Designing a minibinder against 8-oxo-dGTP diphosphatase

The target is 8-oxo-dGTP diphosphatase, an enzyme that hydrolyzes an oxidized nucleotide before it can enter DNA.

Target sequence: MKQILVTAAITEYKGKYLIAQRLPICKNAPLKWEFPGGKVKFGEDARDCLKREIKEELGIEIKVGEIFETTSHILKKQDEDIHIVLLFFKCKLMAGTPKKLQVNNYAWVKKEEFNNFQFINESDLKVIRKIINK

Starting binder, 73 residues: GLDEIFKDPENADLKRYFKIFIRKVKRKGKLPEAMKELSKAKTPEEVEKVMIKAIMKYLDPDDDYDYYDDDDD

The predicted pose of the binder on its target:
């Protein structure tokens, strides 16, 4: 049994939210949309991880704030299942414009536009429902 | 070959995917196997399909949460 901790960014700027599209060469959910982030390395602070991942994927600087939501799910594997625990942080854009560094595409979307995108799983949908109900 | 495909600026995204792919299969010790299959690809579409097959064969699902290792650069 394997457990990983994943961070994700809820970055709002001028009433829009940043989402990213997974690469076509991803093993899981290719070309689906998600809130960008990544796996926390051993010994790494979760907020530092999120800053690093967002810089690597999109080339922007963010300020990582409070936890917005947490989720978990099981990712099926041939040898063993992976328990994924997700931390979604509220973030602010501090500098730069997104670039497609490690993502297929990105978008700044309004609350009413989320339905135009195919998201990976229930974790993103739970977060989206929370955003929309505000 | 791959050189000719990647010279075309319309394949810039494919070249970016290829760089990411190479790092992932190299970390798994599967670079020679992956390159053997890629040497057979003649079109951009074939390159992408070969990369996807190698991803499904050699990588684990949690590898999707690993990105570039800046220590290699």
């Amino acid at each position: 049994m394997k457990q990983i901790l994943v961070t994700a960014a809820i970055t709002e700027y001028k009433g829009k939210y940043l989402i990213a599209q997974r690469l076509p060469i991803c093993k899981n959910a290719p070309l689906k949309w998600e809130f960008p982030g990544g796996k926390v390395k051993f010994g790494e602070d979760a907020r530092d991880c999120l800053k690093r991942e967002i810089k690597e994927e999109l080339g922007i600087e963010i300020k990582v704030g409070e936890i917005f939501e947490t989720t978990s799910h099981i990712l099926k594997k041939q040898d063993e299942d992976i328990h994924i625990v997700l931390l979604f942080f509220k973030c602010k854009l501090m500098a730069g414009t997104p670039k497609k560094l490690q993502v297929n595409n990105y978008a700044w979307v309004k609350k009413e536009e989320f339905n135009n995108f195919q998201f990976i799983n229930e974790s993103d949908l739970k977060v989206i429902r929370k955003i929309i109900n505000k | 070959g791959l050189d000719e495909i990647f010279k075309d600026p319309e394949n810039a995204d494919l070249k970016r995917y290829f760089k990411i792919f190479i790092r992932k299969v190299k970390r798994k010790g599967k670079l020679p196997e992956a390159m053997k299959e890629l040497s057979k690809a003649k079109t951009p579409e074939e390159v992408e399909k070969v990369m996807i097959k190698a991803i499904m064969k050699y990588l684990d699902p949690d590898d999707d949460y690993d990105y570039y290792d800046d220590d290699d650069d």

The site includes the target's loop from L23 to N28, neighboring strands, and loops bearing K77 and Q102. Lysines are plentiful here, and the binder's tail is acidic. Every structure and outcome below is computed, with nothing measured in a lab. Each candidate mutates the incumbent, the best design so far, and is compared with it.

We begin with D64Q. Binder D64, in helix 5, forms a salt bridge with target R22, rests against C26 and K27, and hydrogen bonds to N28 and the backbone of K27 and N28. Frankly, the prediction looks like a large step backward. No reliable pose emerges. Glutamine is longer and uncharged, so it probably cannot sustain that network.

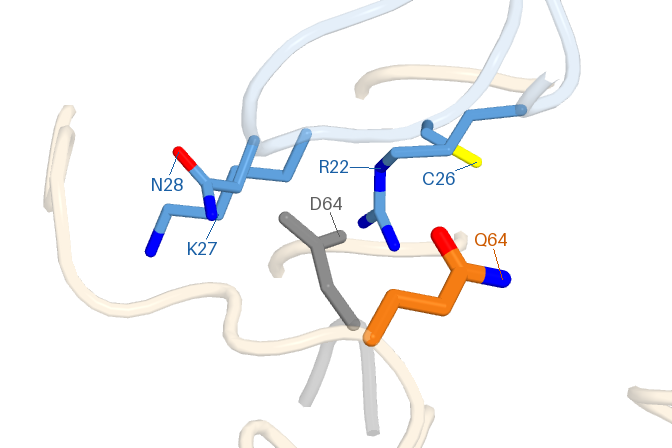
D64Q near target R22, C26, K27 and N28, with the old side chain gray, the new one orange and target residues blue. In every panel, a dashed line is a polar contact in that particular model; the text goes by what most predictions agree on, which may be fewer bonds.

Next is D13W+M51V. Binder D13, in helix 2, grazes target K100, while M51, in helix 4, leans on target I25. The binder is now predicted to bind far less readily, and the model cannot place it with confidence. Added bulk or shortened reach could be responsible.

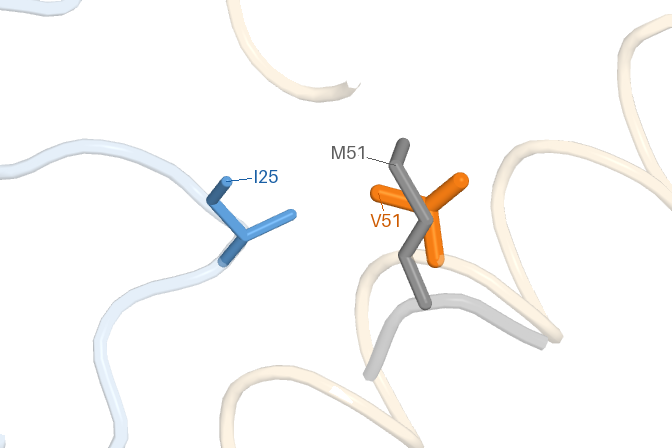
M51V overlaid on the incumbent's pose, beside target I25.

In I20M+Y67F, binder I20 of helix 2 starts against target L23, and Y67 in the tail against target E53, E57 and Q102. The short version: likely worse binding. M20 keeps L23 and adds Q102, while F67 moves to target L23 and I25. Losing the hydroxyl may draw the ring toward greasier surroundings, though neither mutation is isolated.

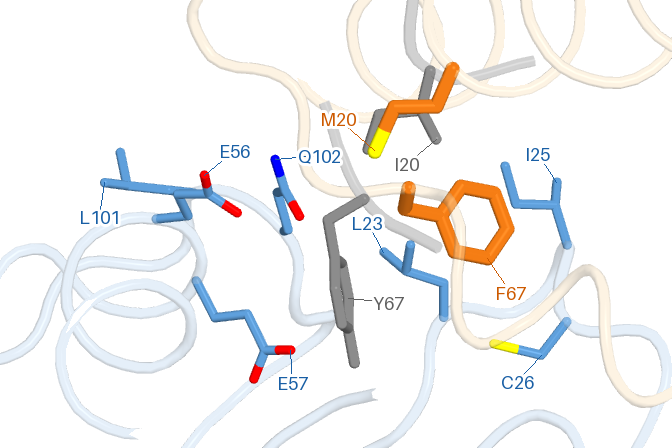
I20M+Y67F among target L23, I25, E56, E57 and Q102.

D60S replaces a binder loop aspartate that pairs with target K77. Per the model, binding moves neither up nor down. S60 touches and hydrogen bonds to K77, so a neutral polar partner seems sufficient. A tie leaves the incumbent in place.

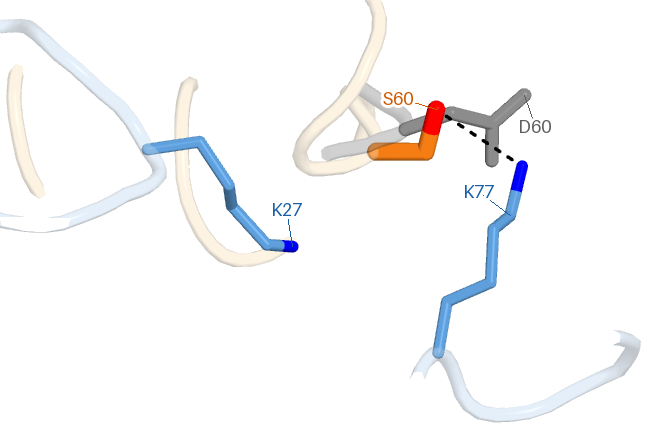
D60S beside target K27 and K77.

I55Y changes a helix 4 residue nestled against target I25 and K27. This variant is predicted to perform far worse than the incumbent. It finds no dependable pose, plausibly because an aromatic ring is too large for the space beside the target loop.

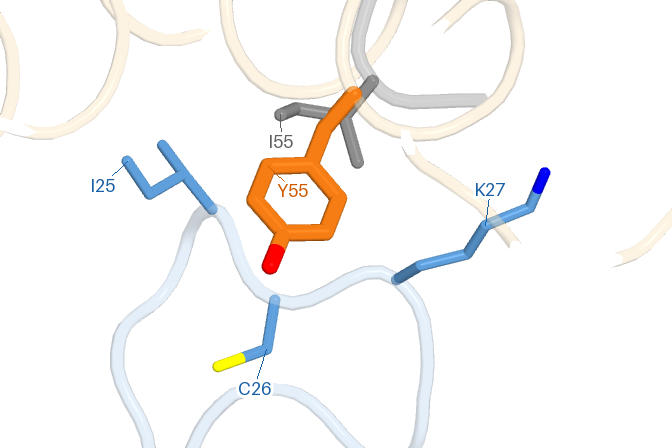
I55Y overlaid on the incumbent's pose, with target I25, C26 and K27.

Consider I52Y, also in helix 4, where the isoleucine only brushes target P24 and I25. The computed verdict is an impaired binder. Y52 makes no lasting contact, and packing is lost between binder R16 and target K100, and binder M51 and target I25. The ring may disturb how the helices sit.

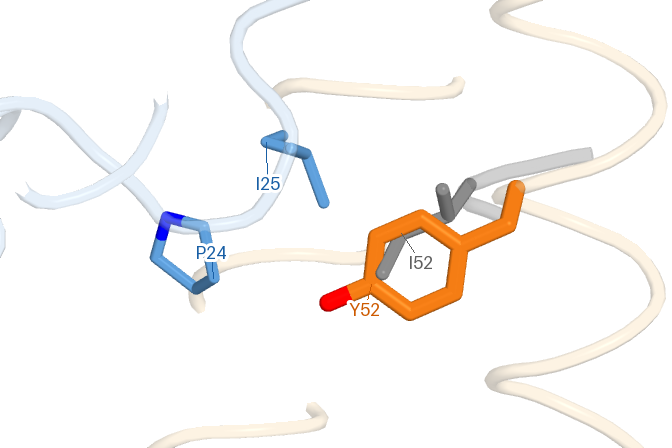
I52Y near target P24 and I25.

D62E lengthens a helix 5 acid that bridges to target K2 and K39 and touches I82. In the prediction, this mutant looks like an improvement. E62 keeps I82 but trades its lysine partners for target K77, both packing and forming a salt bridge there, while binder M51 leaves target I25. The extra methylene probably brings K77 within comfortable reach. D62E is carried forward in the new incumbent.

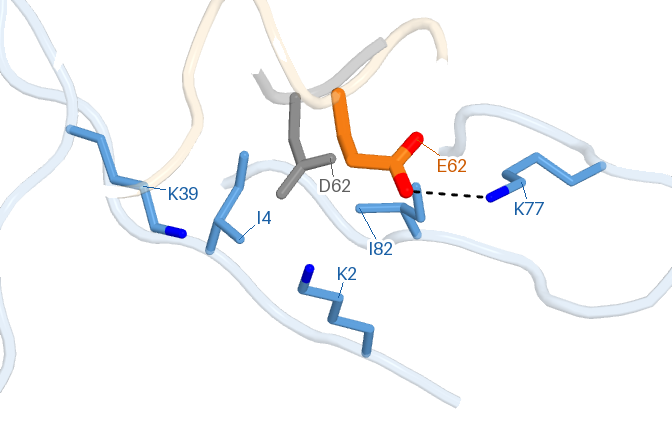
D62E among target K2, K39, K77 and I82.

Now take I55S+Y68V. Binder I55 lies against target I25 and K27, and Y68 in the tail has no stable partner in this incumbent. The binder is expected to bind less readily. S55 hydrogen bonds to the backbone of target I25, the V68 backbone bonds to target Q102, and binder Y17, M51 and I52 gather on I25. These gains do not explain the decline.

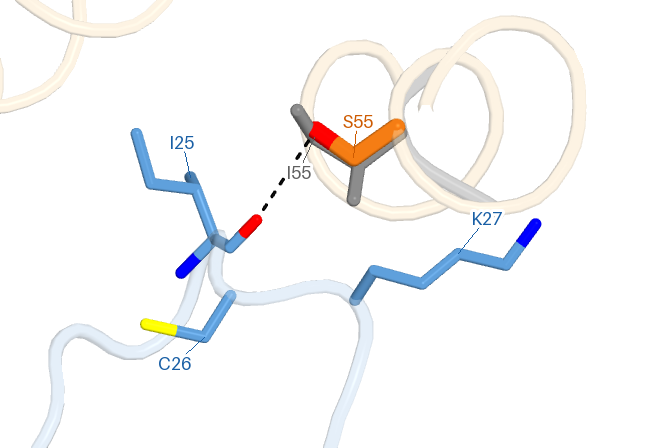
I55S beside target I25, C26 and K27.

I55S+Y67S removes the same isoleucine from target I25 and K27, along with a tyrosine that now just skims target K39. In short, binding is likely unchanged. S55 again finds the I25 backbone, while S67 hydrogen bonds to target E53 and E56 and touches E57. Serine at 55 is thus tolerable here, though a gain at 67 could mask a cost.

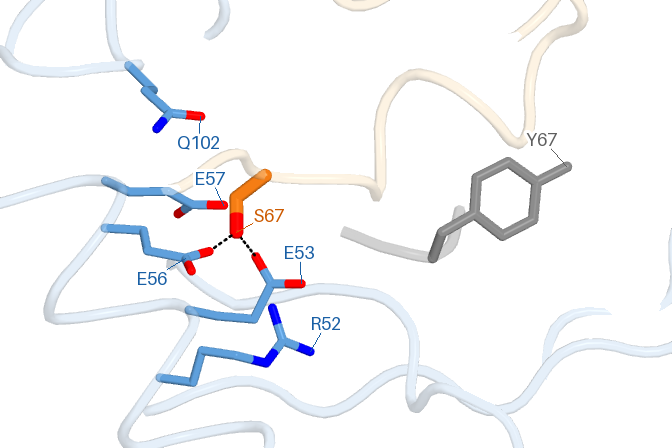
Y67S with the old binder overlaid on the new pose, near target E53, E56 and E57.

E62Q+D64N turns two binder acids into amides. E62 engages target K77 and I82, and D64 holds target R22 and the C26 to N28 stretch. Modelled binding moves sharply downward, with no convincing pose. Losing both salt bridges is the likely cause, but the pair cannot tell us what E62Q costs alone.

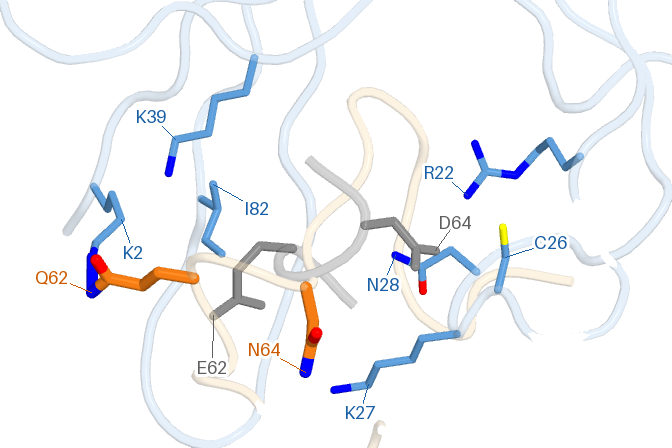
E62Q+D64N among target R22, K27, N28, K39 and I82.

M56N alters a helix 4 residue that touches target K27 and hydrogen bonds to it through its own backbone. The variant is predicted to perform on par with the incumbent, which stays. N56 loses the packing but keeps the bond, suggesting that the main chain does the useful work.

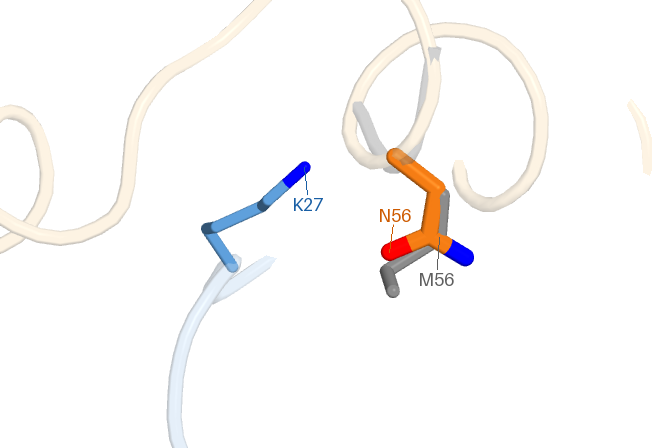
M56N beside target K27.

In D64E+Y65F, binder D64 starts paired with target R22, and its helix 5 neighbor Y65 lies on target I4, V6 and I84. The predicted verdict is a severely impaired binder. E64 keeps C26 and K27 but loses R22 and the N28 backbone. F65 shifts to target K39, and binder D60 loses its bridge to target K77. Charge alone seems insufficient at 64, although Y65F may share the blame.

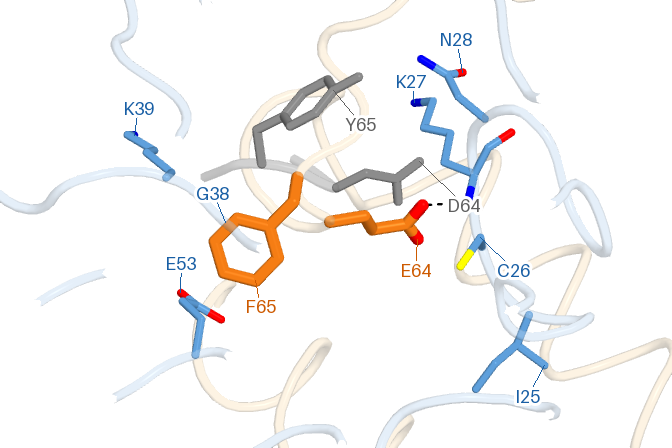
D64E+Y65F near target C26, K27, N28 and K39.

D64N by itself changes the acid facing target R22 and the K27 and N28 backbone into an amide of similar size. The prediction looks like a major setback, with no trustworthy pose. Because the shape is nearly preserved, the carboxylate itself appears essential.

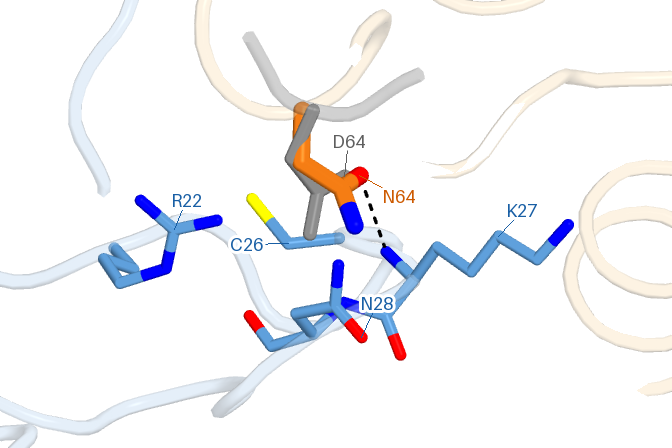
D64N with target R22, C26, K27 and N28.

D64Q+D69S alters that same partner of target R22, plus binder D69, a tail residue that bridges to target R52 but sits near the like charges of E53 and E56. The binder is expected to bind much less readily and has no settled pose. D64Q alone did as much in the starting design, so we learn little about D69S.

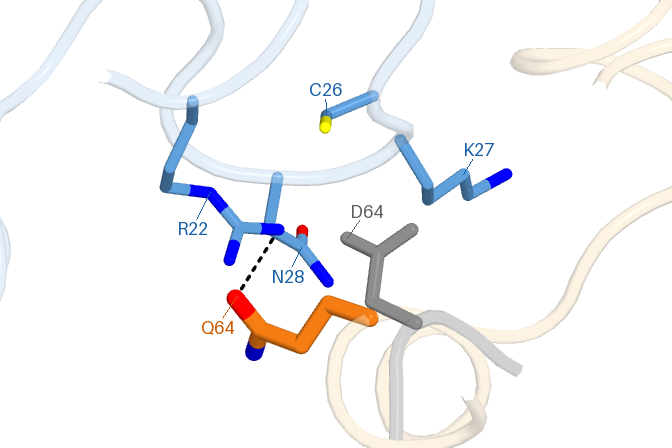
D64Q near target R22, C26, K27 and N28.

With P61T+Y68R, binder P61 at the start of helix 5 initially touches target K27, while Y68 has no regular contact. The short version is likely much worse binding. The placement becomes uncertain. Proline may preorganize the helix start, or arginine may be unwelcome among the target's lysines.

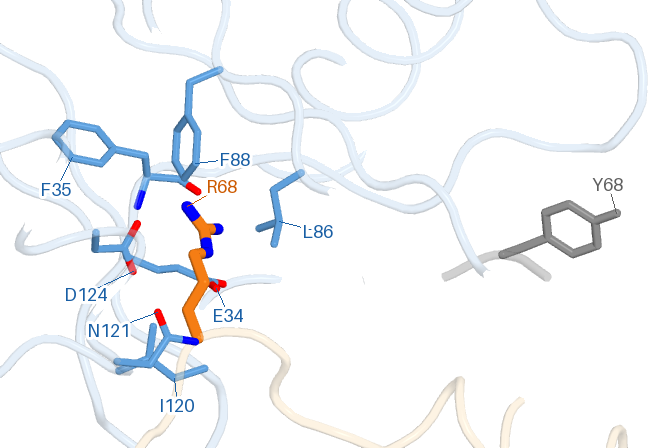
Y68R overlaid on the incumbent's pose, with target E34, F35, F88 and D124.

Y65L+Y67I makes two binder tyrosines aliphatic. Y65 covers target I4, V6 and I84, while Y67 hardly reaches target K39. According to the model, binding falls steeply, and no credible pose appears. Since Y67 has so little contact to lose, Y65L is the stronger suspect, though it is not isolated.

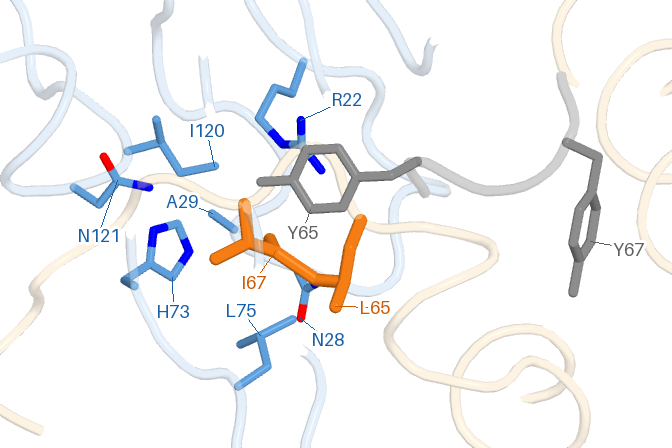
Y65L+Y67I overlaid on the incumbent's pose, near target R22, N28, H73 and L75.

E48P+D66E changes binder E48, in helix 4 and grazing target P24, and D66, a tail residue paired with target K39. The variant is predicted to fare far worse than the incumbent. E66 keeps the salt bridge, and P48 has no persistent contact. The contacts offer little explanation, but proline lacks a backbone NH and may distort the helix.

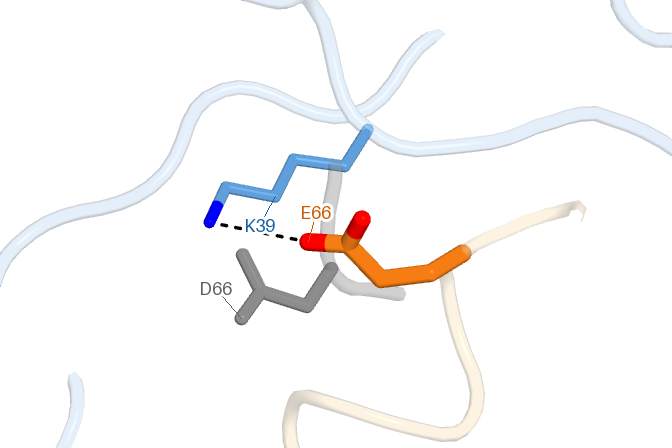
D66E with the old binder overlaid on the new pose, beside target K39.

D66E+Y67S changes the binder aspartate paired with target K39 and the tyrosine that skims that lysine. The computed verdict is an improved binder. E66 retains K39, S67 hydrogen bonds to target E53 and E56, and binder K24 now meets target I25. A small hydroxyl side chain plausibly suits this acidic helix, though neither mutation can be credited alone. The result also points toward E48P as the preceding candidate's problem. Both mutations join the incumbent.

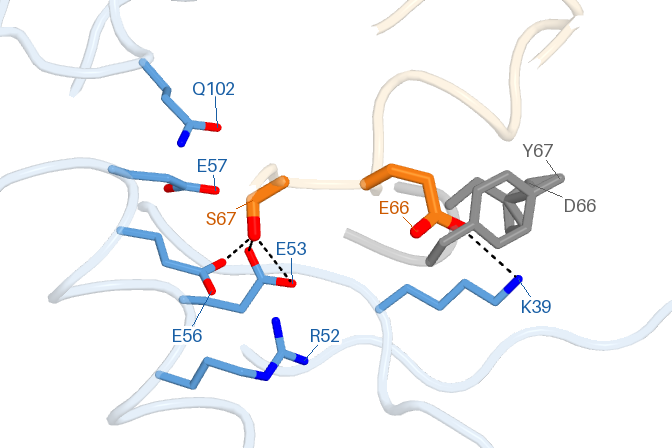
D66E+Y67S with the old binder overlaid on the new pose, near target K39, E53 and E56.

The best design overall is therefore D62E+D66E+Y67S. It has a confidently modelled interface and is predicted to bind far better than the start.

Final sequence: GLDEIFKDPENADLKRYFKIFIRKVKRKGKLPEAMKELSKAKTPEEVEKVMIKAIMKYLDPEDDYESYDDDDD

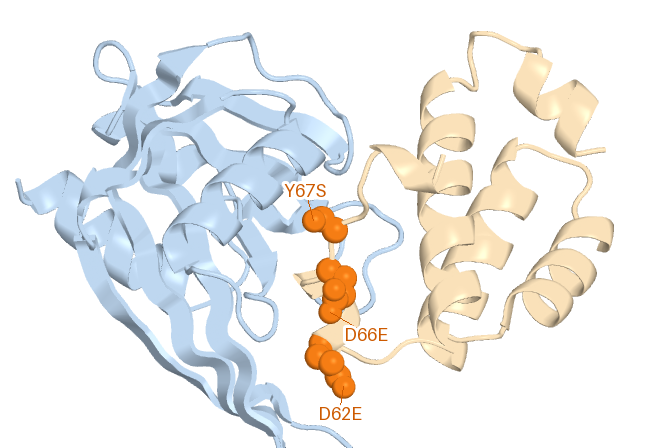
The final complex, with the target pale blue, the binder pale orange and side chains that differ from the start as orange spheres.

What does this target want? Above all, the predictions favor aspartate at binder position 64, with the charge to pair with target R22 and the length to fit the K27 and N28 backbone. They favor glutamate at 62 for target K77 and, as a pair, glutamate at 66 for target K39 with serine at 67 for target E53 and E56. Keeping Y65 over target V6 and I84, and P61 by target L75 and K77, looks prudent, although both were changed only in pairs.

Binder Y17, I20 and I55 supply nonpolar packing along target L23 to K27, while R16, never mutated, bonds to the backbone of target K100 and V103. Positions 56 and 60 accept the small polar residues tried. The predictions argue against replacing D64, against bulky rings at 52 or 55, and probably against proline within helix 4.